Substitutions in a minibinder against a Paenibacillus DUF3168 domain-containing protein

Target sequence: MLIDLKPTITQALRNNSALVLLLGGKYVWPEVSPDALKLTYITFFELVNFDKLYASDVALNSEIHFQVDIWTPGNTGPIAQEVNKTMEEIGFTRSGSNDLFEKETKTYHKVLRYKTIKYGS

Starting binder, 81 residues: SAKKVIRRQKFYRHYGQFEFLLEAYKRRKREGASDGELFFLIKLQIKQLFKMLKEILKDPDGDEELLEYLIDAIGDFVDAL

Computed backbone of the complex, before any changes:
Amino acid sequence: MLIDLKPTITQALRNNSALVLLLGGKYVWPEVSPDALKLTYITFFELVNFDKLYASDVALNSEIHFQVDIWTPGNTGPIAQEVNKTMEEIGFTRSGSNDLFEKETKTYHKVLRYKTIKYGS
Amino acid sequence: SAKKVIRRQKFYRHYGQFEFLLEAYKRRKREGASDGELFFLIKLQIKQLFKMLKEILKDPDGDEELLEYLIDAIGDFVDAL
Repeated sequence: MLIDLKPTITQALRNNSALVLLLGGKYVWPEVSPDALKLTYITFFELVNFDKLYASDVALNSEIHFQVDIWTPGNTGPIAQEVNKTMEEIGFTRSGSNDLFEKETKTYHKVLRYKTIKYGS
Repeated sequence: SAKKVIRRQKFYRHYGQFEFLLEAYKRRKREGASDGELFFLIKLQIKQLFKMLKEILKDPDGDEELLEYLIDAIGDFVDAL
């Protein structure tokens, strides 16, 4: 059975009250934000799930990679700190980060990459 | 505009997936492994990026930053062949 962690990540991030305070609400979305007017928010998506990629093999575990994107005209640091805390609590390890500035929208964009290994049945 | 915000979010998803898969493919190739499934997935992502290039070029407000990322993606893909 393939593992889908998007609901787990959504719930965990939305239940971090410090993160929700920083965002001004539960503005965490898988893949695409439905609210084009909200300036401070989080999207995330699966980069790869190696179990899905090699489904014909008998696997005892799955290596799953996600990217979390933070968008804000403000400070990404405190938001990233809370994201990292929650992602580690649910079993992810941060594998990379990058900072971007989007000139057209005057928005800071922080990219956080995470991985986890899920042991199969 | 709302359309541009959504387009940028979609772009970063496909570009992120492309970049990650390409790095995984290059690492396996350096280790002596051929991975046709990774290469197939990379081809699908580059097709998505080309579709997005067409959308960007149709928009008079373009998105020069995304065009630069696409040019880099093409170069990186060619270099990995």

The binder's first helix lies across the target's strands and neighbouring loops, meeting aromatic and aliphatic side chains as well as charged ones. Its second helix reaches a helical patch around target Leu53 and Tyr54. None of these binders has been made or assayed; all structures and binding effects are computed. Each variant is compared with the parent sequence, meaning the best design up to that point.

(1) Q17M replaces a first-helix glutamine that rests against target Phe45 and Leu47 and hydrogen-bonds to the Glu46 backbone. Predicted affinity after the substitution is essentially unchanged, and the parent sequence is kept. Methionine loses the hydrogen bond but extends its packing to target Val48, changes that may offset each other.

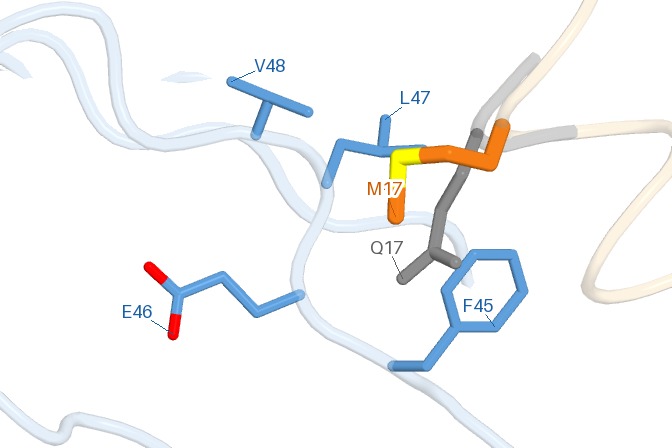
Q17M, with the old side chain in gray, the new one in orange, and target Phe45, Glu46, Leu47 and Val48 in blue. The close-ups each come from a single predicted structure, whose polar contacts are dashed; some don't hold up in repeat predictions, and the text doesn't count them.

(2) Y12M replaces a first-helix tyrosine that contacts target Trp71 and His109 and hydrogen-bonds to Glu102. Against the parent sequence, the variant is predicted to bind far more weakly. It cannot be placed reliably on the target, which suggests that a flexible chain is a poor substitute for a broad ring with a hydrogen-bond donor.

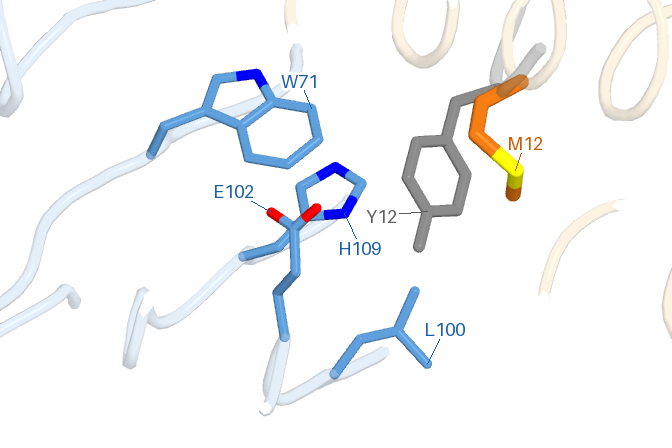
Y12M beside target Trp71, Leu100, Glu102 and His109.

(3) Q17N shortens by one carbon the side chain that meets target Phe45, Leu47 and the Glu46 backbone. In a word, the prediction is better, and Q17N is carried forward. Asparagine lies against target Leu47 and Val48 and bonds to the Val48 backbone, while binder Leu21 and Ala24 gain contact with target Phe50. The shorter amide may let the helix settle more closely.

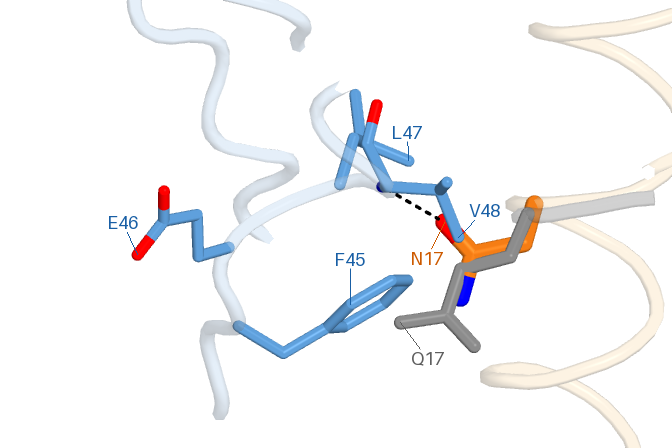
Q17N with target Phe45 through Val48.

(4) F20E puts an acid in place of the first-helix ring touching target Leu47, Phe50 and His65. With this substitution, predicted affinity falls sharply. No dependable bound arrangement emerges, probably because a carboxylate is costly to bury against this largely nonpolar surface.

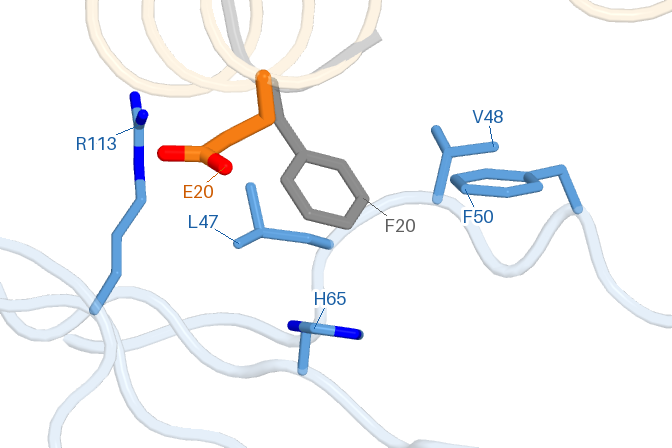
F20E, superimposed on the earlier design's pose, with target Leu47, Val48, Phe50, His65 and Arg113.

(5) L41I changes a second-helix leucine in contact with target Phe50 and Leu53. Computed affinity is improved, and the variant becomes the parent sequence. Isoleucine retains only the Phe50 contact, but binder Ile6 now meets target Val32, and the backbone of binder Glu37 bonds to target Tyr54. Hydrogen bonds to target Glu31 and Glu102 are lost, so the gain may reflect the overall seating of the helices more than any single contact.

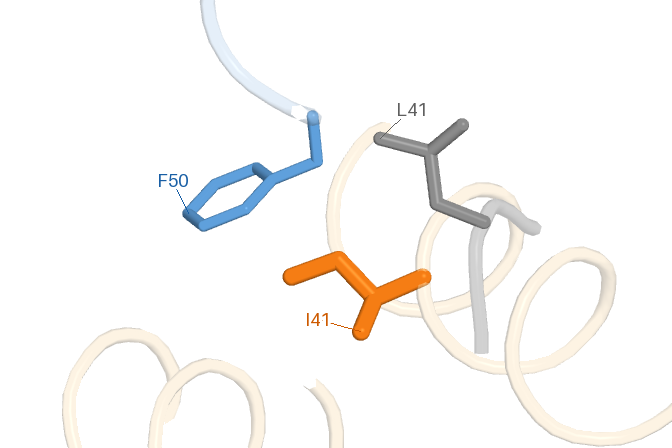
L41I beside target Phe50, with the old binder superimposed on the new pose.

(6) E37F replaces a second-helix glutamate that sits near the like-charged target Asp51, leans on Tyr54 and bonds to that tyrosine through its backbone. Relative to the parent sequence, the variant is expected to bind much more weakly. The new ring touches target Leu53 and Tyr54, but binder Phe40 loses contact with both. Crowding on this patch may outweigh any relief of charge repulsion.

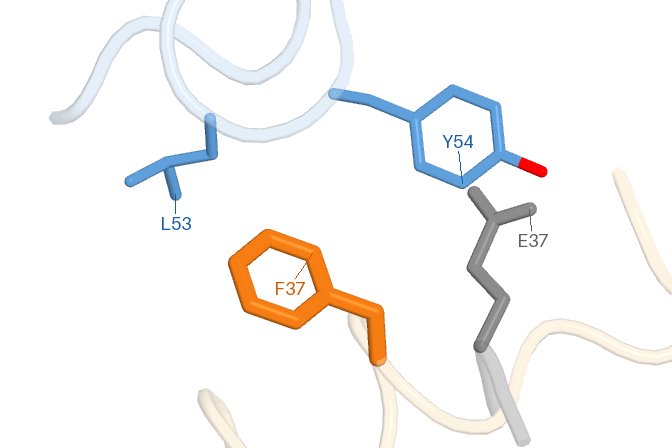
E37F with target Leu53 and Tyr54, the old binder overlaid on the new pose.

(7) G16L adds a side chain where the first helix only grazes target Leu47, Gln67 and Arg113. In short, predicted binding is far worse. The model finds no convincing complex, and glycine probably allows a close approach that leaves no room for leucine.

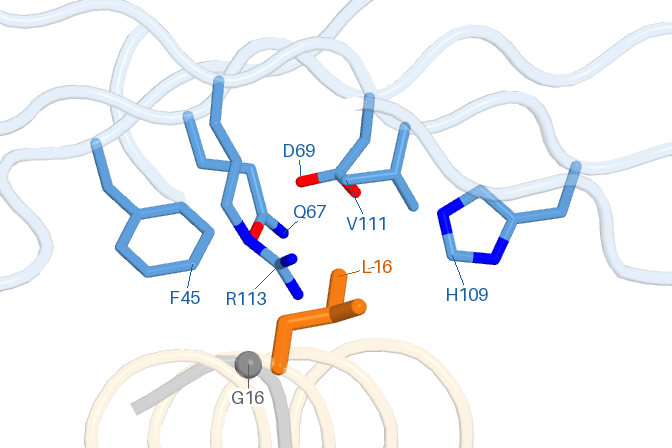
G16L among target Phe45, Gln67, Asp69, His109, Val111 and Arg113.

(8) R27Y exchanges a first-helix arginine that has only marginal contact with target Phe50. Modelled affinity stays about where it was, and arginine is retained. Tyrosine makes no lasting contact with the target, consistent with a position at the rim of the interface.

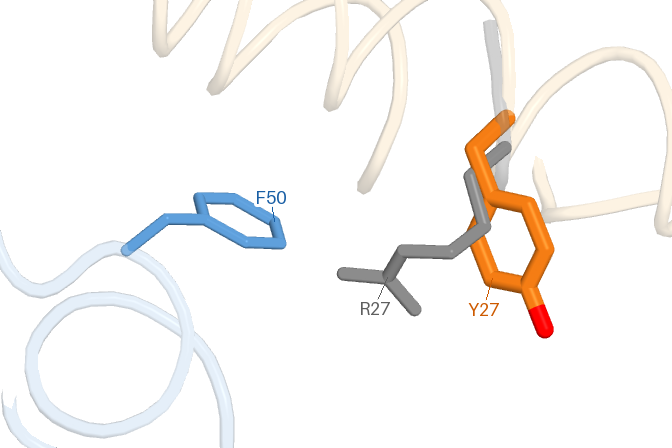
R27Y near target Phe50.

(9) R8F removes a first-helix arginine that forms a salt bridge with target Glu102. Predicted affinity is greatly reduced. Phenylalanine reaches target Thr105, but this packing apparently cannot replace charge pairing beside an acidic part of the target.

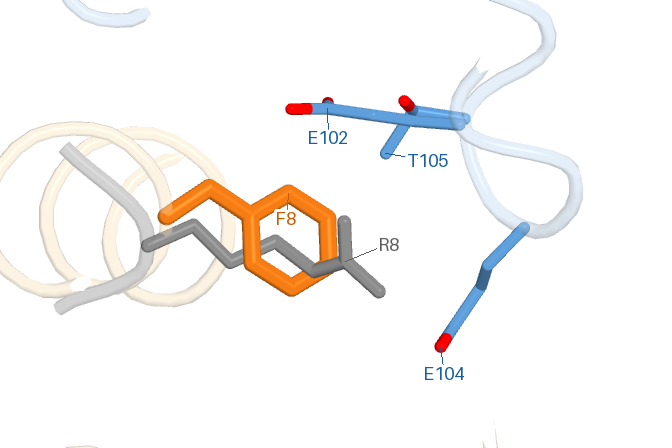
R8F with target Glu102, Glu104 and Thr105.

(10) F20T substitutes a small polar residue for the ring that now contacts target Leu47, Val48 and His65. The variant is predicted to bind more weakly than the parent sequence. Threonine keeps Val48 and His65 but loses Leu47, and binder Lys4, Ile6 and Gln9 each lose an interaction. The smaller side chain seems to support the whole helix less well.

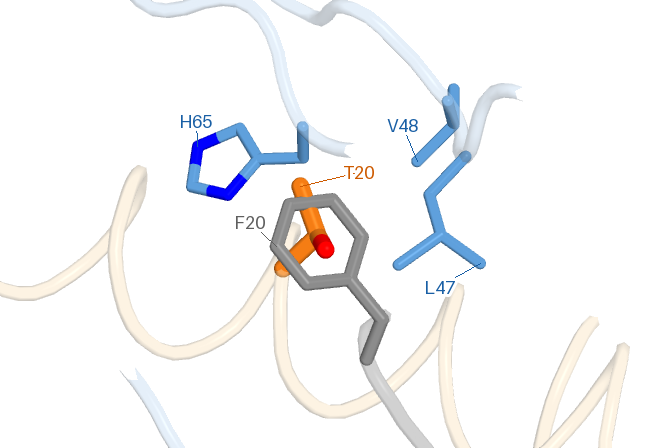
F20T against target Leu47, Val48 and His65.

(11) F40A removes a second-helix ring lying on target Leu53 and Tyr54. In a word, the predicted effect is neutral, and the parent sequence stands. Alanine still touches Tyr54, so the rest of the ring appears to add little.

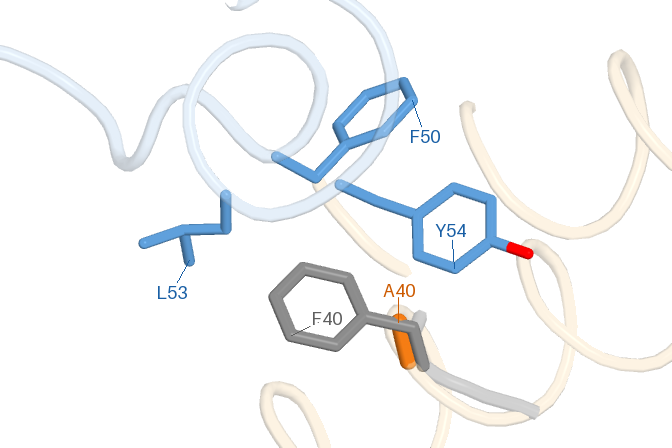
F40A beside target Phe50, Leu53 and Tyr54.

(12) Q9Y replaces a first-helix glutamine that rests on target Tyr41 and hydrogen-bonds both to it and to the Ser33 backbone. With Q9Y, computed affinity falls steeply. Tyrosine finds no stable partner, the binder shifts, and the salt bridge from binder Glu19 to target Arg113 is lost. The slim amide probably fixes the helix in a way that a bulky ring cannot.

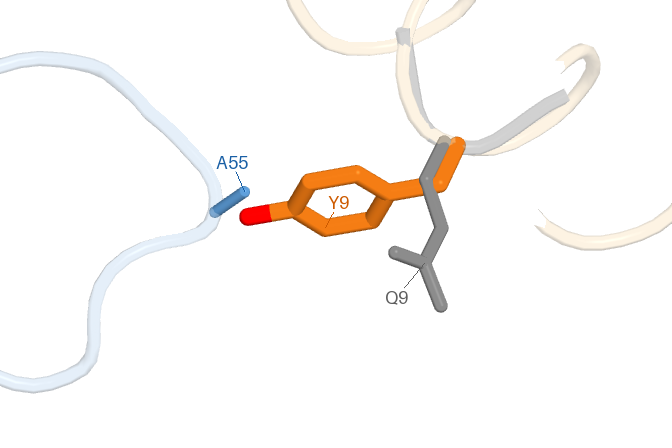
Q9Y with target Ala55, the old binder superimposed on the new pose.

(13) L44A trims a second-helix leucine touching target Phe50 and Leu53. Predicted affinity is about the same, and the substitution is not adopted. Alanine has no persistent target contact, which suggests that the leucine's packing is dispensable.

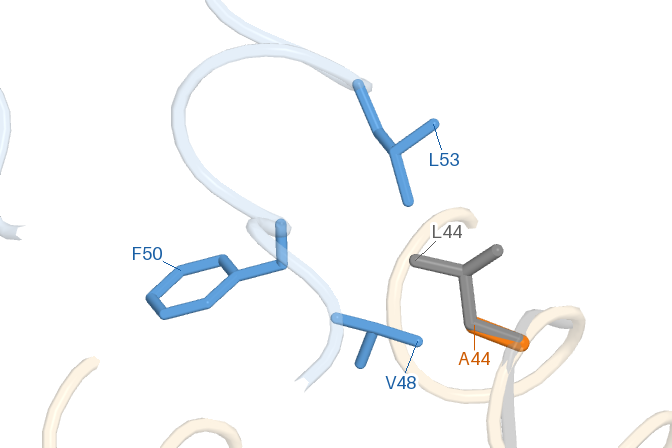
L44A near target Val48, Phe50 and Leu53.

(14) I41A trims the second-helix isoleucine that sits against target Phe50. Compared with the parent sequence, the variant is modelled as a far weaker binder. Alanine no longer holds the target, binder Glu37 loses its interactions with target Tyr54, and binder Phe40 leaves target Leu53. Aliphatic bulk here likely positions the neighbouring residues as well.

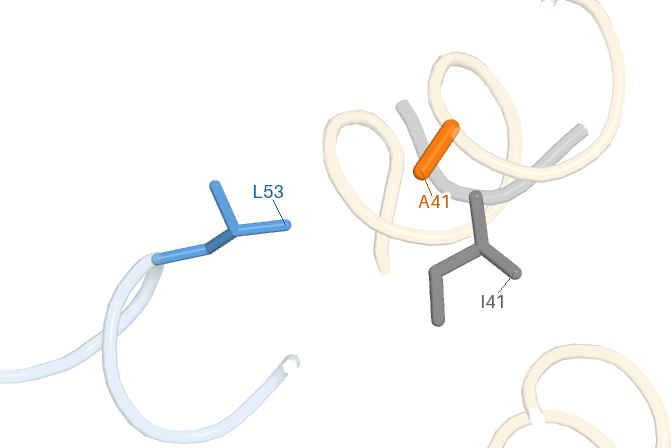
I41A with target Leu53, the old binder overlaid on the new pose.

(15) F20V places a small branched hydrocarbon where phenylalanine meets target Leu47, Val48 and His65. Summed up, the prediction is much worse. Valine touches the same residues, but the binder moves and its Gln9 loses the bond to the target Ser33 backbone. Hydrophobicity without the ring's reach appears insufficient, although the contacts do not clearly explain why valine fares worse than threonine.

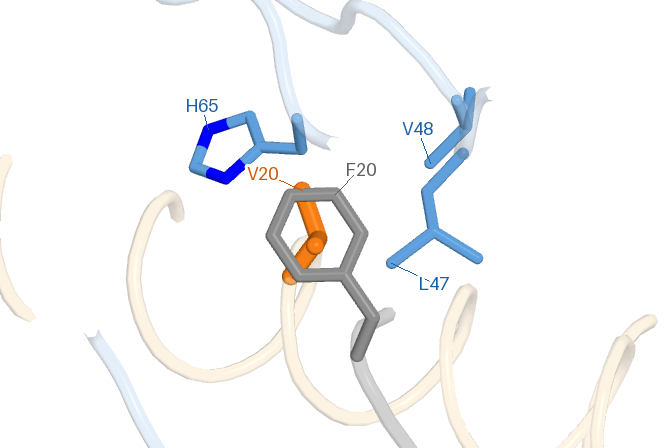
F20V against target Leu47, Val48 and His65.

(16) Y12W enlarges the first-helix ring that, in the parent sequence, touches target Leu100, Glu102 and His109. Predicted affinity rises substantially, and Y12W is carried forward. Tryptophan keeps these contacts, reaches target Trp71 and hydrogen-bonds to Glu102. Binder Gln9 also gains a bond to target Ser33, and binder Arg27 pairs with target Asp51. The indole probably fills this site more completely while offering its NH to the acid.

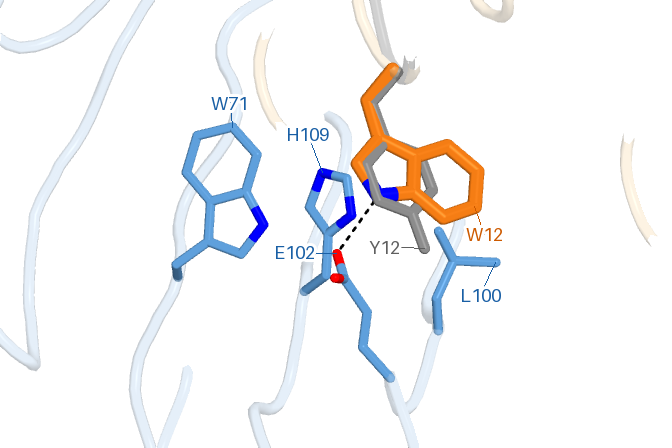
Y12W among target Trp71, Leu100, Glu102 and His109.

(17) E65D shortens a third-helix glutamate that lies against target Glu102 and Lys103 and bonds to the backbone of Lys103 and Glu104. Expected affinity is reduced. Aspartate keeps the Glu104 backbone bond but loses the one to Lys103, and it sits close to the negative charge of Glu104. The longer chain likely reaches the loop backbone with less repulsion.

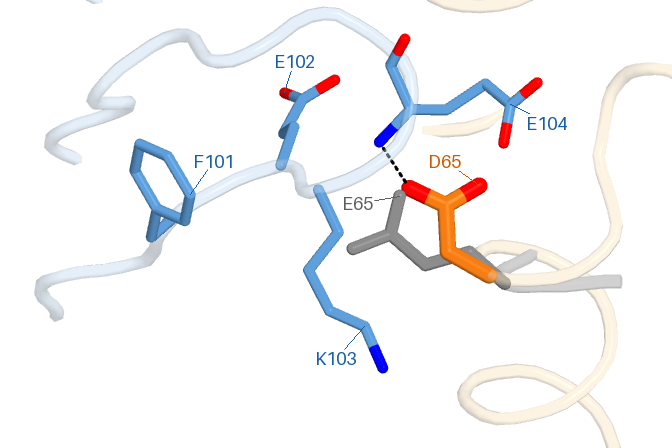
E65D beside target Phe101, Glu102, Lys103 and Glu104.

(18) N17Y replaces the first-helix asparagine that contacts target Leu47 and Val48 and bonds to the Val48 backbone. The variant is predicted to bind less tightly than the parent sequence. Tyrosine preserves the packing but not the hydrogen bond, and binder Phe20 loses contact with target Val48. A well-placed amide seems more useful here than added surface.

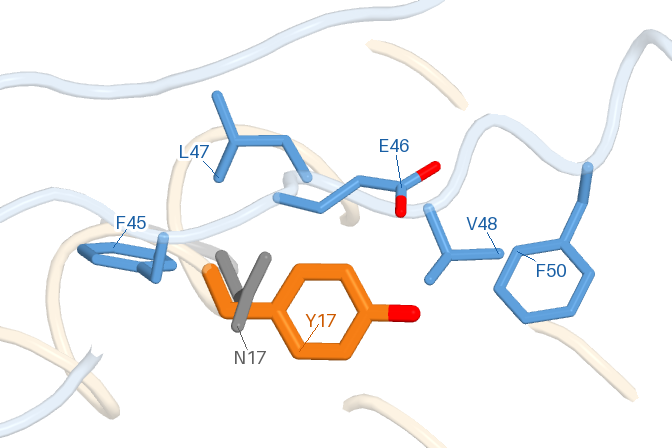
N17Y with target Phe45 through Val48 and Phe50.

The best design overall combines Q17N, L41I and Y12W, and is predicted to bind far more tightly than the starting binder.

Final sequence: SAKKVIRRQKFWRHYGNFEFLLEAYKRRKREGASDGELFFIIKLQIKQLFKMLKEILKDPDGDEELLEYLIDAIGDFVDAL

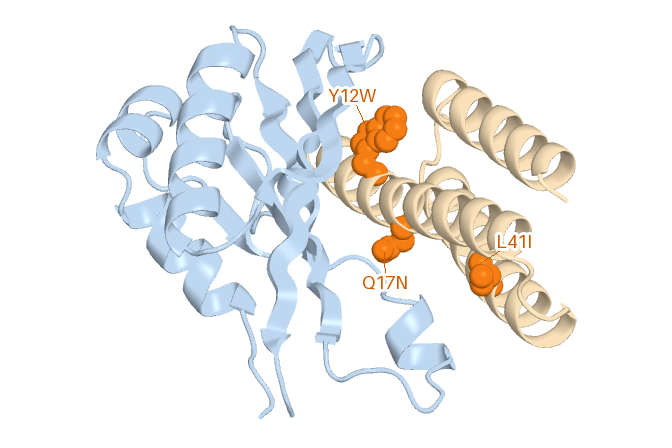
The final complex, with the target in pale blue, the binder in pale orange and the side chains that differ from the start as orange spheres.

The predictions favor a binder whose first helix carries most of the interface. They call for large aromatics at two positions: Trp12 against target Trp71, Leu100, Glu102 and His109, and Phe20 against target Leu47, Val48 and His65. Around these, they favor the amides Gln9 and Asn17 for bonding to the target backbone, a positive Arg8 opposite target Glu102, and Gly16 where space appears tight. Beyond that helix, the preferred residues are a branched Ile41 on target Phe50, Glu37 beside target Tyr54, and a Glu65 long enough to reach the backbone of target Lys103 and Glu104.

Binder positions 27, 40 and 44 each tolerate the substitution tried there. The predictions disfavor smaller nonaromatic residues at 12 or 20, bulk at 16, alanine at 41, a shorter acid at 65, and aromatic rings in place of the polar side chains at 8, 9, 17 and 37.